Researcher: The target is YgiN, a bacterial quinol monooxygenase. The site spans a helical stretch, the following loop and a strand, and the binder is a nanobody.

Target sequence: MANRTVSVLARITARPDKIEELKSLLLGLVAETRKENGCINYHLLHNNADPCDFTFVEEWASDSDIDSHFTTVHVQHAFSKAASLLAKEPDIQRFSIIG

Starting nanobody: EVQLVESGGGLVQPGGSLRLSCAASGRTDSINFMAWYRQAPGKGRELVAGIFANGVRLYADSVKGRFTISRDNAKNTLYLQMNSLRPEDTAVYYCVAYLLEEDDDDDDDDEVLQYWGQGTLVTVSS

The two are predicted to dock like this:
Amino acid sequence: MANRTVSVLARITARPDKIEELKSLLLGLVAETRKENGCINYHLLHNNADPCDFTFVEEWASDSDIDSHFTTVHVQHAFSKAASLLAKEPDIQRFSIIG
Amino acid sequence: EVQLVESGGGLVQPGGSLRLSCAASGRTDSINFMAWYRQAPGKGRELVAGIFANGVRLYADSVKGRFTISRDNAKNTLYLQMNSLRPEDTAVYYCVAYLLEEDDDDDDDDEVLQYWGQGTLVTVSS
Repeated sequence: MANRTVSVLARITARPDKIEELKSLLLGLVAETRKENGCINYHLLHNNADPCDFTFVEEWASDSDIDSHFTTVHVQHAFSKAASLLAKEPDIQRFSIIG
Repeated sequence: EVQLVESGGGLVQPGGSLRLSCAASGRTDSINFMAWYRQAPGKGRELVAGIFANGVRLYADSVKGRFTISRDNAKNTLYLQMNSLRPEDTAVYYCVAYLLEEDDDDDDDDEVLQYWGQGTLVTVSS
């Protein structure tokens, strides 16, 4: 746990006419995700310069915990509702902390 | 009531290609999101790629640039084109469909229904 965490940046872009709807959907993920085993941090950021641009900044105990996150009901619910809200392909990348 | 049947798995050498197919039947017009998950021996299932009903696609970082998800709505078939395969891609690949059950009146929760195929084995080995 202490030295093998995995960081995630998940970049999600709203359609211009769906910003508030996407924001609400993404906020709905935060409380449930923080309850998951292995979730260390889970923050939703809104780009001050681009209102369509949202980023989750996440820290997980392991890759396996991230894999489990994508099988949860709250994530699957978000996937089911996201089709009309997204402007482009979400960008989800995993990182190791090196500094 | 969605049924999913995967095909296209097999044995391939590193650097090779395979194309997986998933034929969907039943309530296919109600599907909001379709995806491929995979499960390697001794590991949990992981999301590989997904495609939303409006055509927006989602990829796991480990497969970006190598795998392409697509859907043929006329044939109700989901595809995964897998190029530049690596031994780490060895897994059983599952097709998954997600429906949002519209119980719109008395509760704030739409029910998520998910349907899984039986899986198709991909082995990448020299």

Modeller: Every structure and binding outcome here is a computer prediction, not a measurement. Numbering runs sequentially along each chain, without an antibody scheme.

Researcher: The first candidate changes asparagine 54 to phenylalanine in the binder's CDR2. Asn54 touches target Ala83 and hydrogen-bonds to its backbone. Is binding tightened or loosened?

Modeller: Neither, by the prediction, so the starting nanobody remains the working design. In a different pose, Phe54 rests against target Ala83 and Pro90, perhaps trading the hydrogen bond for nonpolar contact.

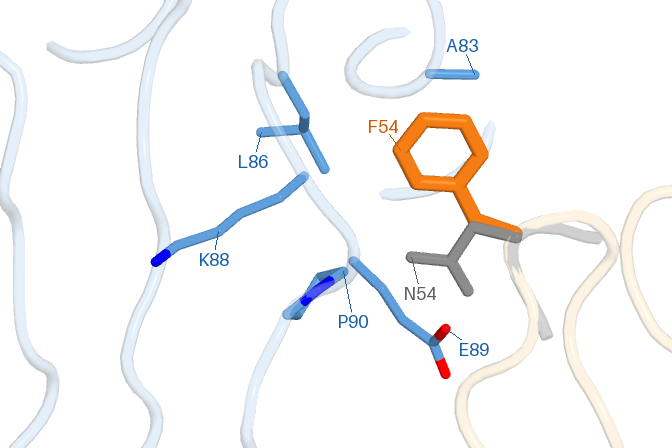
Asparagine 54 to phenylalanine, old binder overlaid on the new pose, with the old side chain gray, the new orange, and target residues including Ala83 and Pro90 blue. In every panel, a dashed line is a polar contact in that particular model; the text counts only contacts that most of the models share.

Researcher: In CDR1, Asn32 sits against target Ser80. Can I order asparagine 32 to aspartate without losing binding?

Modeller: No, binding is predicted to drop. No reliable pose emerges, so contacts cannot explain why.

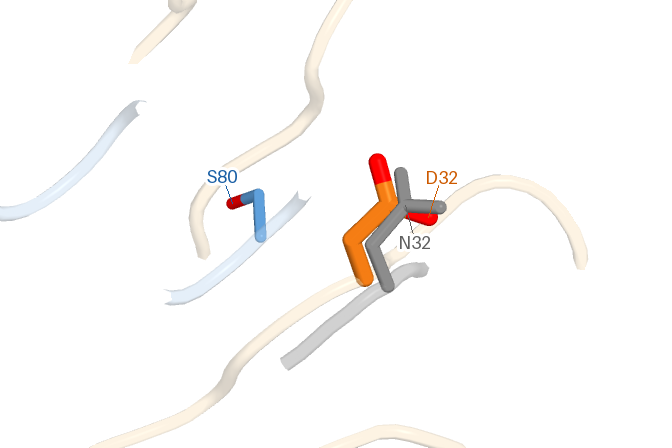
Asparagine 32 to aspartate, beside target Ser80.

Researcher: CDR3's Tyr98 touches and hydrogen-bonds to target Gln76. Is tyrosine 98 to phenylalanine worse than the working design?

Modeller: No, it is predicted to bind better, and is carried forward. Phe98 still lies against Gln76 without the hydrogen bond. The ring may be what matters, with the hydroxyl not repaying the cost of shedding water.

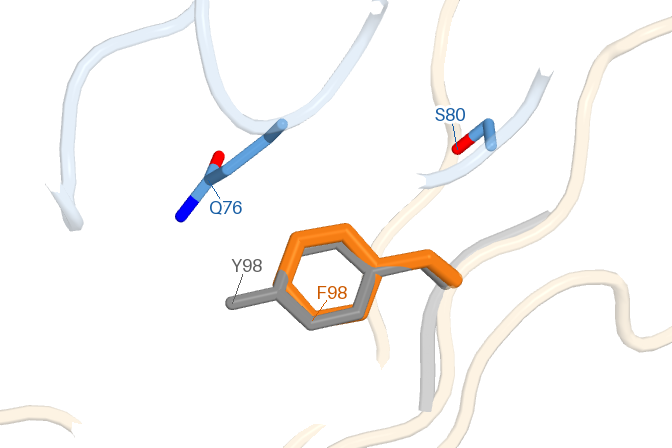
Tyrosine 98 to phenylalanine, with target Gln76 and Ser80.

Researcher: CDR3's Asp110 forms a salt bridge with target Lys81. What would you expect from aspartate 110 to tyrosine?

Modeller: Expect much weaker binding. Tyr110 instead touches and hydrogen-bonds to target His77. The pose shifts, parting binder Phe33 from target Phe79 and breaking framework Tyr37's bond to the target's Phe70 backbone. The charge pair may have helped position the nanobody.

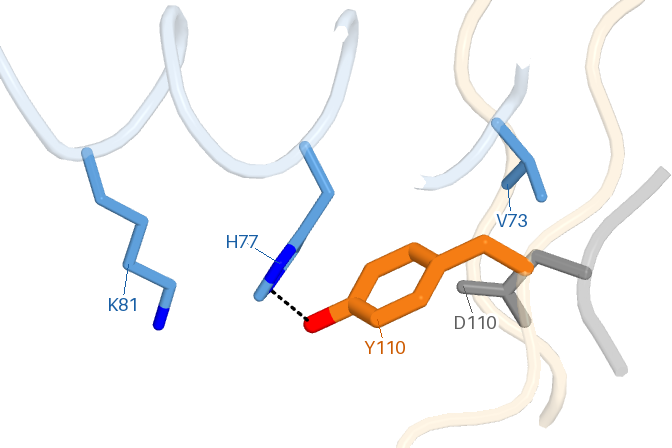
Aspartate 110 to tyrosine, overlaid near target Val73, His77 and Lys81.

Researcher: Back at the binder's contact with target Ser80, does asparagine 32 to valine damage the interface?

Modeller: Yes, predicted binding suffers badly. Val32 still meets Ser80, but binder Leu100 loses that serine and binder Tyr59 loses target Glu89. A branched, nonpolar side chain may sit awkwardly at this polar spot.

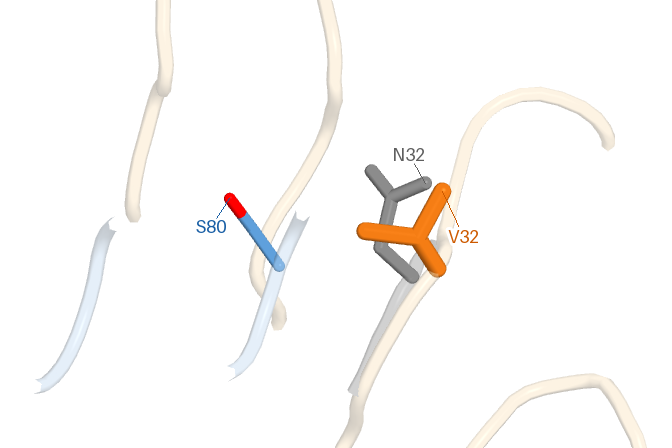
Asparagine 32 to valine, beside target Ser80.

Researcher: One candidate combines asparagine 32 to glycine, arginine 57 to tryptophan and phenylalanine 98 to serine. On the target, the asparagine meets Ser80, the CDR2 arginine grazes Glu89 and Pro90, and the phenylalanine meets Gln76. Does it attach better?

Modeller: No, far less well in the model. Binder Gly32 and Trp57 make only glancing contacts, while Ser98 hydrogen-bonds to target Gln76 and touches Ser80. Losing the ring and making CDR1 more flexible could both hurt, but their effects cannot be separated.

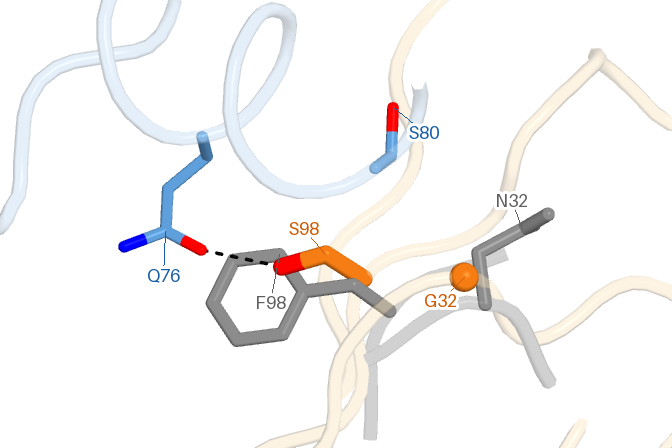
Phenylalanine 98 to serine and asparagine 32 to glycine, with target Gln76 and Ser80.

Researcher: CDR1's Phe33 rests on target Phe79. Does phenylalanine 33 to tyrosine tighten or loosen binding?

Modeller: It loosens it, by the look of the prediction. The pose shifts, and Tyr33 leaves Phe79, merely brushing target Thr71 and Gln76. The added hydroxyl may be poorly accommodated in this aromatic contact.

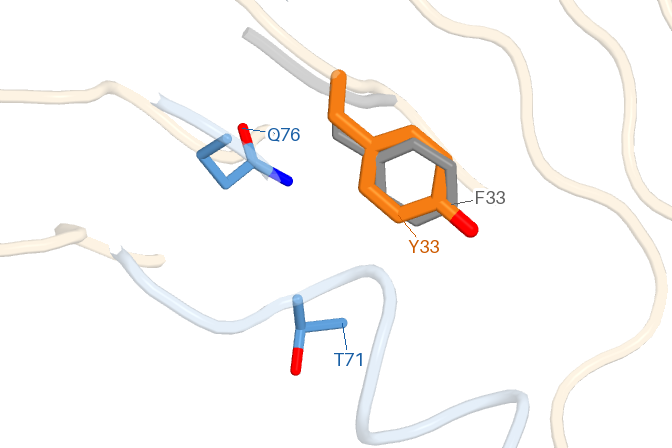
Phenylalanine 33 to tyrosine, overlaid near target Thr71 and Gln76.

Researcher: Binder Arg57 skims target Glu89 and Pro90, CDR2's Tyr59 leans on target Glu89, and CDR3's Leu100 covers target Ser80 and Lys81. Can I safely order arginine 57 to lysine, tyrosine 59 to phenylalanine and leucine 100 to glycine together?

Modeller: Yes, predicted binding holds steady, though the working design stays unchanged. All three new residues make only faint contact, while binder Val56 gains target Lys88, possibly compensating.

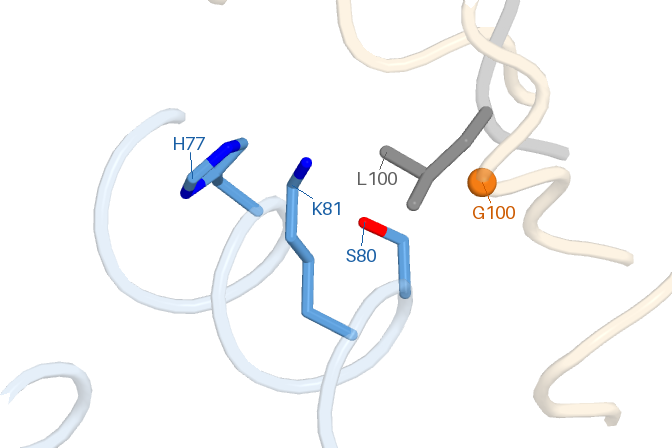
Leucine 100 to glycine, with target His77, Ser80 and Lys81.

Researcher: Is phenylalanine 33 to leucine, replacing the binder's ring against target Phe79, worse than the working design?

Modeller: Yes, computed binding is far worse. The nanobody adopts a different pose, with Leu33 only grazing target Phe70, Thr71 and Gln76. Hydrophobicity alone seems insufficient; the flat ring's shape probably matters.

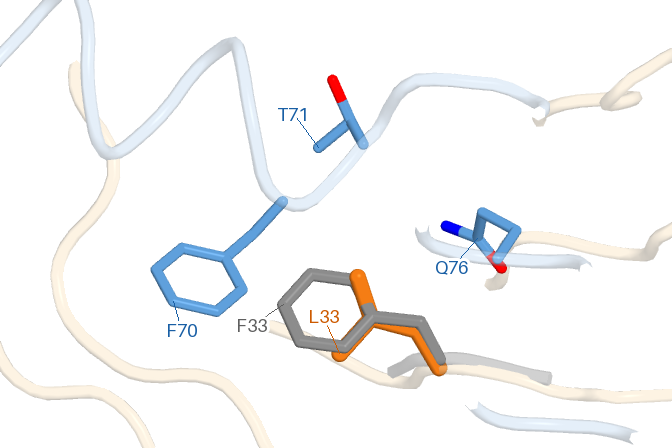
Phenylalanine 33 to leucine, overlaid near target Phe70, Thr71 and Gln76.

Researcher: What would you expect from asparagine 32 to histidine, where the binder meets target Ser80?

Modeller: Expect weaker binding. His32 keeps Ser80 and adds a hydrogen bond to target Gln76, but framework Tyr37 loses its backbone bond and framework Leu47 leaves target Phe79. Accommodating the larger side chain may cost more elsewhere than it gains locally.

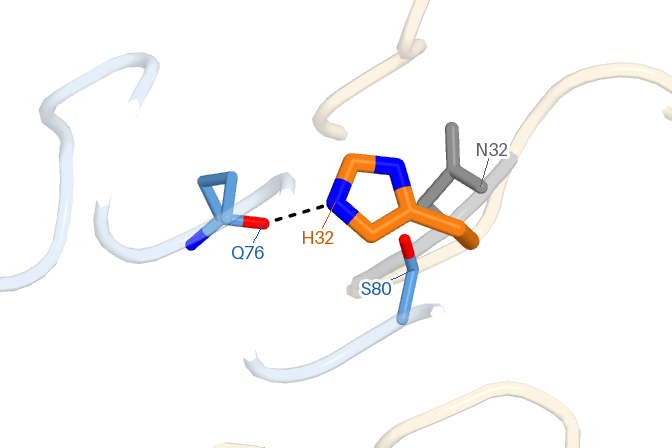
Asparagine 32 to histidine, overlaid near target Gln76 and Ser80.

Researcher: Binder Tyr59 lies against target Glu89. Does tyrosine 59 to lysine harm the interface?

Modeller: Yes, modelled binding suffers. Despite its opposite charge, Lys59 finds no lasting contact with Glu89 or any other target residue, and the shifted pose separates binder Phe33 from target Phe79. An aromatic ring here may help support the pose.

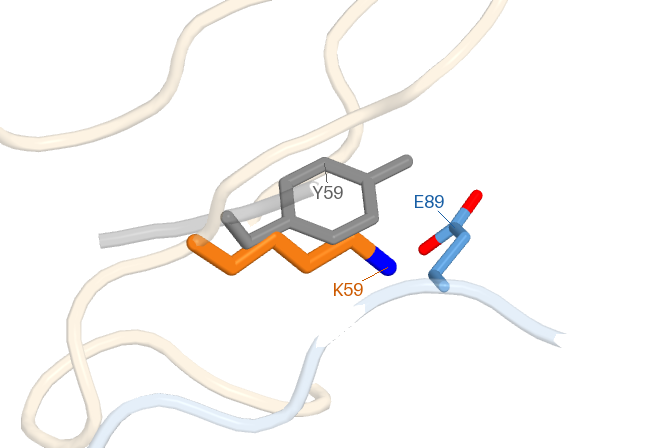
Tyrosine 59 to lysine, with target Glu89.

Researcher: CDR3's Val112 nestles against target Gln76 and His77. After valine 112 to lysine, does the binder attach better?

Modeller: No, it is predicted to attach far less well. Lys112 has no stable partner, binder Leu100 loses target Lys81, and binder Gln114 loses its bond to target Gln76. A long, charged chain probably cannot reproduce valine's compact fit.

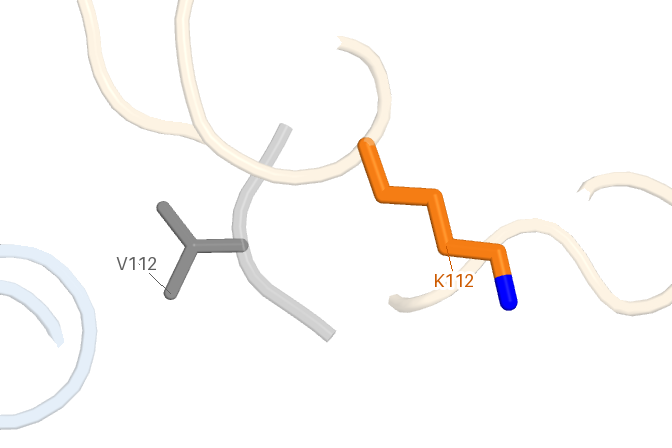
Valine 112 to lysine, overlaid, with no target residue close enough to draw.

Researcher: Now take alanine 53 to leucine, aspartate 108 to glutamate and aspartate 110 to asparagine. CDR2's Ala53 grazes target Ala83; in CDR3, Asp108 brushes target Lys81 and Asp110 pairs with its charge. Tighter or looser?

Modeller: Much looser, as predicted in a shifted pose. Binder Leu53 and Glu108 hold no steady contact, and Asn110 only skims target Val73 and His77. The lost salt bridge is a plausible cause, echoing the earlier replacement at 110, but it is not isolated here.

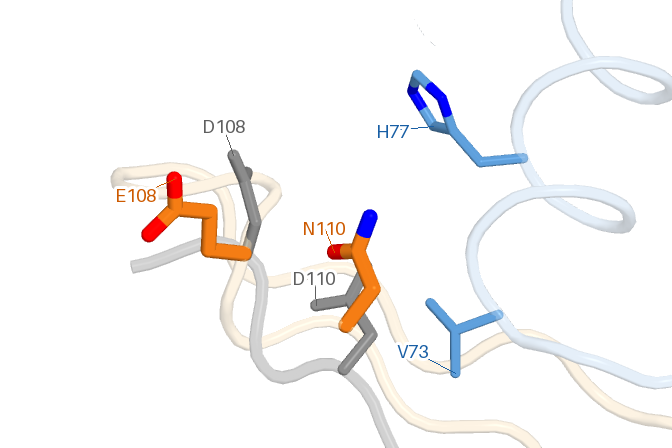
Aspartate 110 to asparagine and aspartate 108 to glutamate, overlaid near target Val73 and His77.

Researcher: CDR3's Gln114 hydrogen-bonds to target Gln76. Can I order glutamine 114 to asparagine without worrying?

Modeller: Yes, binding is expected to improve, and Asn114 joins Phe98 in the working design. The hydrogen bond persists, so contacts alone do not explain the gain. A shorter amide may give up less freedom on binding.

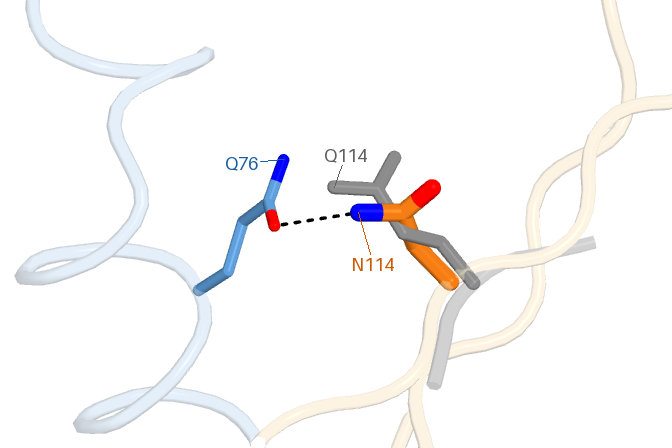
Glutamine 114 to asparagine, beside target Gln76.

Researcher: Within CDR2, consider asparagine 54 to aspartate, valine 56 to isoleucine and arginine 57 to threonine. Asn54 bonds to the target's Ala83 backbone, while the other two skim the target loop around Glu89. Is this candidate worse?

Modeller: No, predicted binding is better, and all three enter the working design. Asp54 hydrogen-bonds to the target's Ser84 backbone, Ile56 fits against target Leu86, Lys88 and Glu89, and Thr57 hydrogen-bonds to that glutamate. A closer fit along the loop probably helps, though no single replacement can take the credit.

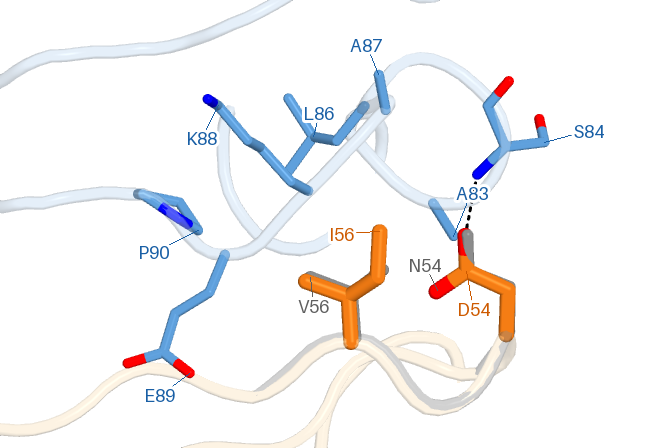
Valine 56 to isoleucine and asparagine 54 to aspartate, with target residues including Ser84, Leu86, Lys88 and Glu89.

Researcher: CDR2's Phe52 contacts target Phe79, Ala82, Ala83 and Leu86. What should I expect from phenylalanine 52 to tryptophan?

Modeller: Expect far weaker binding. Trp52 retains only Phe79, and the pose shifts, costing binder Asn32 and Phe33 their usual partners. The larger ring is probably too bulky for this hydrophobic patch.

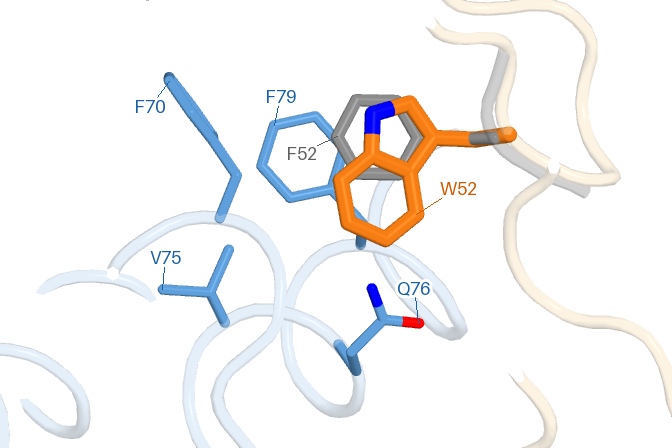
Phenylalanine 52 to tryptophan, overlaid near target Phe70, Val75, Gln76 and Phe79.

Researcher: Binder Asn32 meets target Ser80, binder Asp54 bonds to target Ser84, and CDR3's Asp107 now forms a salt bridge with target Lys81. Do asparagine 32 to threonine, aspartate 54 to tyrosine and aspartate 107 to glutamine together damage the interface?

Modeller: Yes, computed binding suffers greatly. In a shifted pose, Thr32 hydrogen-bonds to target Gln76, Tyr54 lies on target Ser80 and Ala83, and Gln107 has no lasting partner. Losing the salt bridge and backbone bond may contribute, but the blame cannot be apportioned.

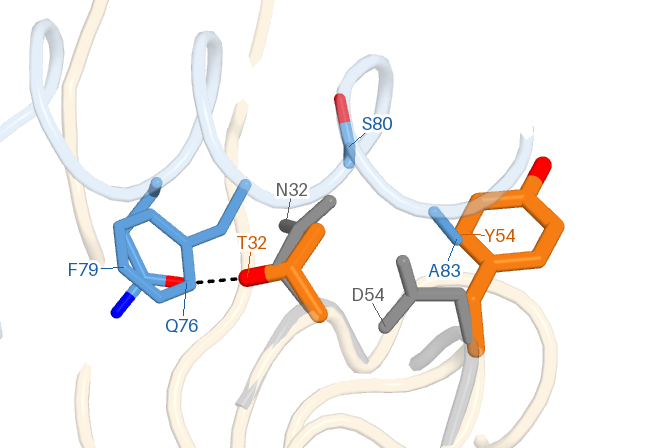
Aspartate 54 to tyrosine and asparagine 32 to threonine, overlaid near target Gln76, Phe79, Ser80 and Ala83.

Researcher: Binder Phe33 meets target Phe79, Ile56 lines the target loop, and Leu100 covers target Ser80 and Lys81. After phenylalanine 33 to methionine, isoleucine 56 to tyrosine and leucine 100 to histidine, does the binder attach better?

Modeller: No, much less well in the prediction. Met33 keeps Phe79 and Tyr56 adds a bond to the target's Ala87 backbone, but His100 scarcely reaches its partners. Binder Phe52, Asp54 and Leu58 lose target Leu86, Ser84 and Ile92, respectively. The tyrosine may crowd CDR2, though any of the three replacements could contribute.

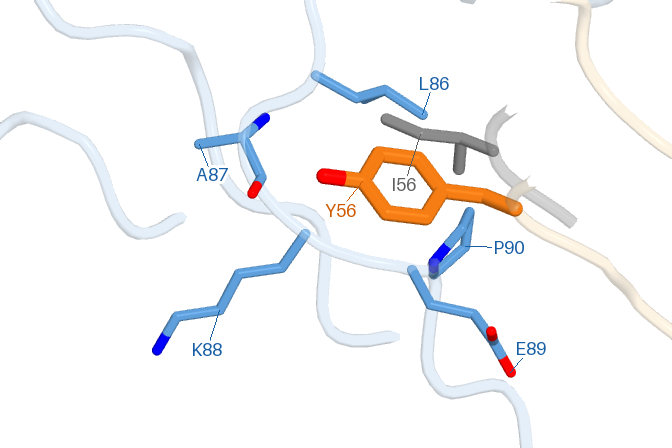
Isoleucine 56 to tyrosine, with target Leu86 through Pro90.

Researcher: Which design comes out best overall?

Modeller: The one carrying Asp54, Ile56, Thr57, Phe98 and Asn114. Its predicted binding is far better than the starting nanobody's, and its interface is modelled with confidence.

Final sequence: EVQLVESGGGLVQPGGSLRLSCAASGRTDSINFMAWYRQAPGKGRELVAGIFADGITLYADSVKGRFTISRDNAKNTLYLQMNSLRPEDTAVYYCVAFLLEEDDDDDDDDEVLNYWGQGTLVTVSS

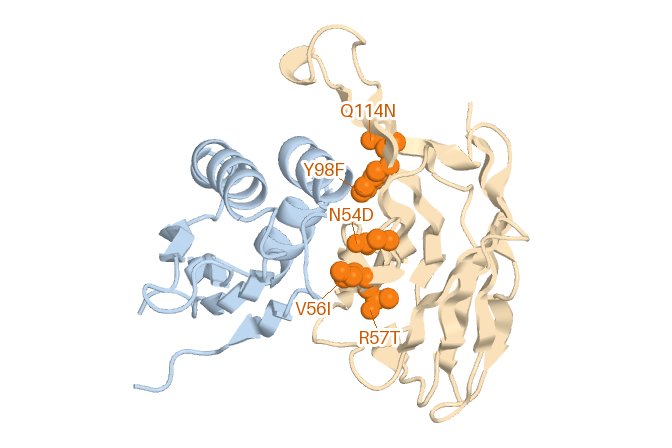
The final complex, with the target pale blue, the binder pale orange and side chains that differ from the start as orange spheres.

Researcher: What does this target want from a binder?

Modeller: The predictions favor a hydrophobic cluster around target Phe79, formed by binder Phe33, Leu47, Phe52, Leu58 and Phe98, with phenylalanine preferred at 33, 52 and 98. Along the target helix, they favor asparagine at binder positions 32 and 114, compact valine at 112, and a CDR3 aspartate facing target Lys81, finally supplied by Asp107. Along the target loop, they favor binder Asp54, Ile56 and Thr57 as a set, combining hydrogen bonds with nonpolar packing, plus a ring at 59.

They argue against enlarging binder Phe52, replacing Asn32 or Phe33, putting lysine at 59 or 112, or removing the aspartate paired with target Lys81. They also favor preserving framework Tyr37's bond to the target's Phe70 backbone: many weaker candidates lose it, even while gaining hydrogen bonds to target Gln76.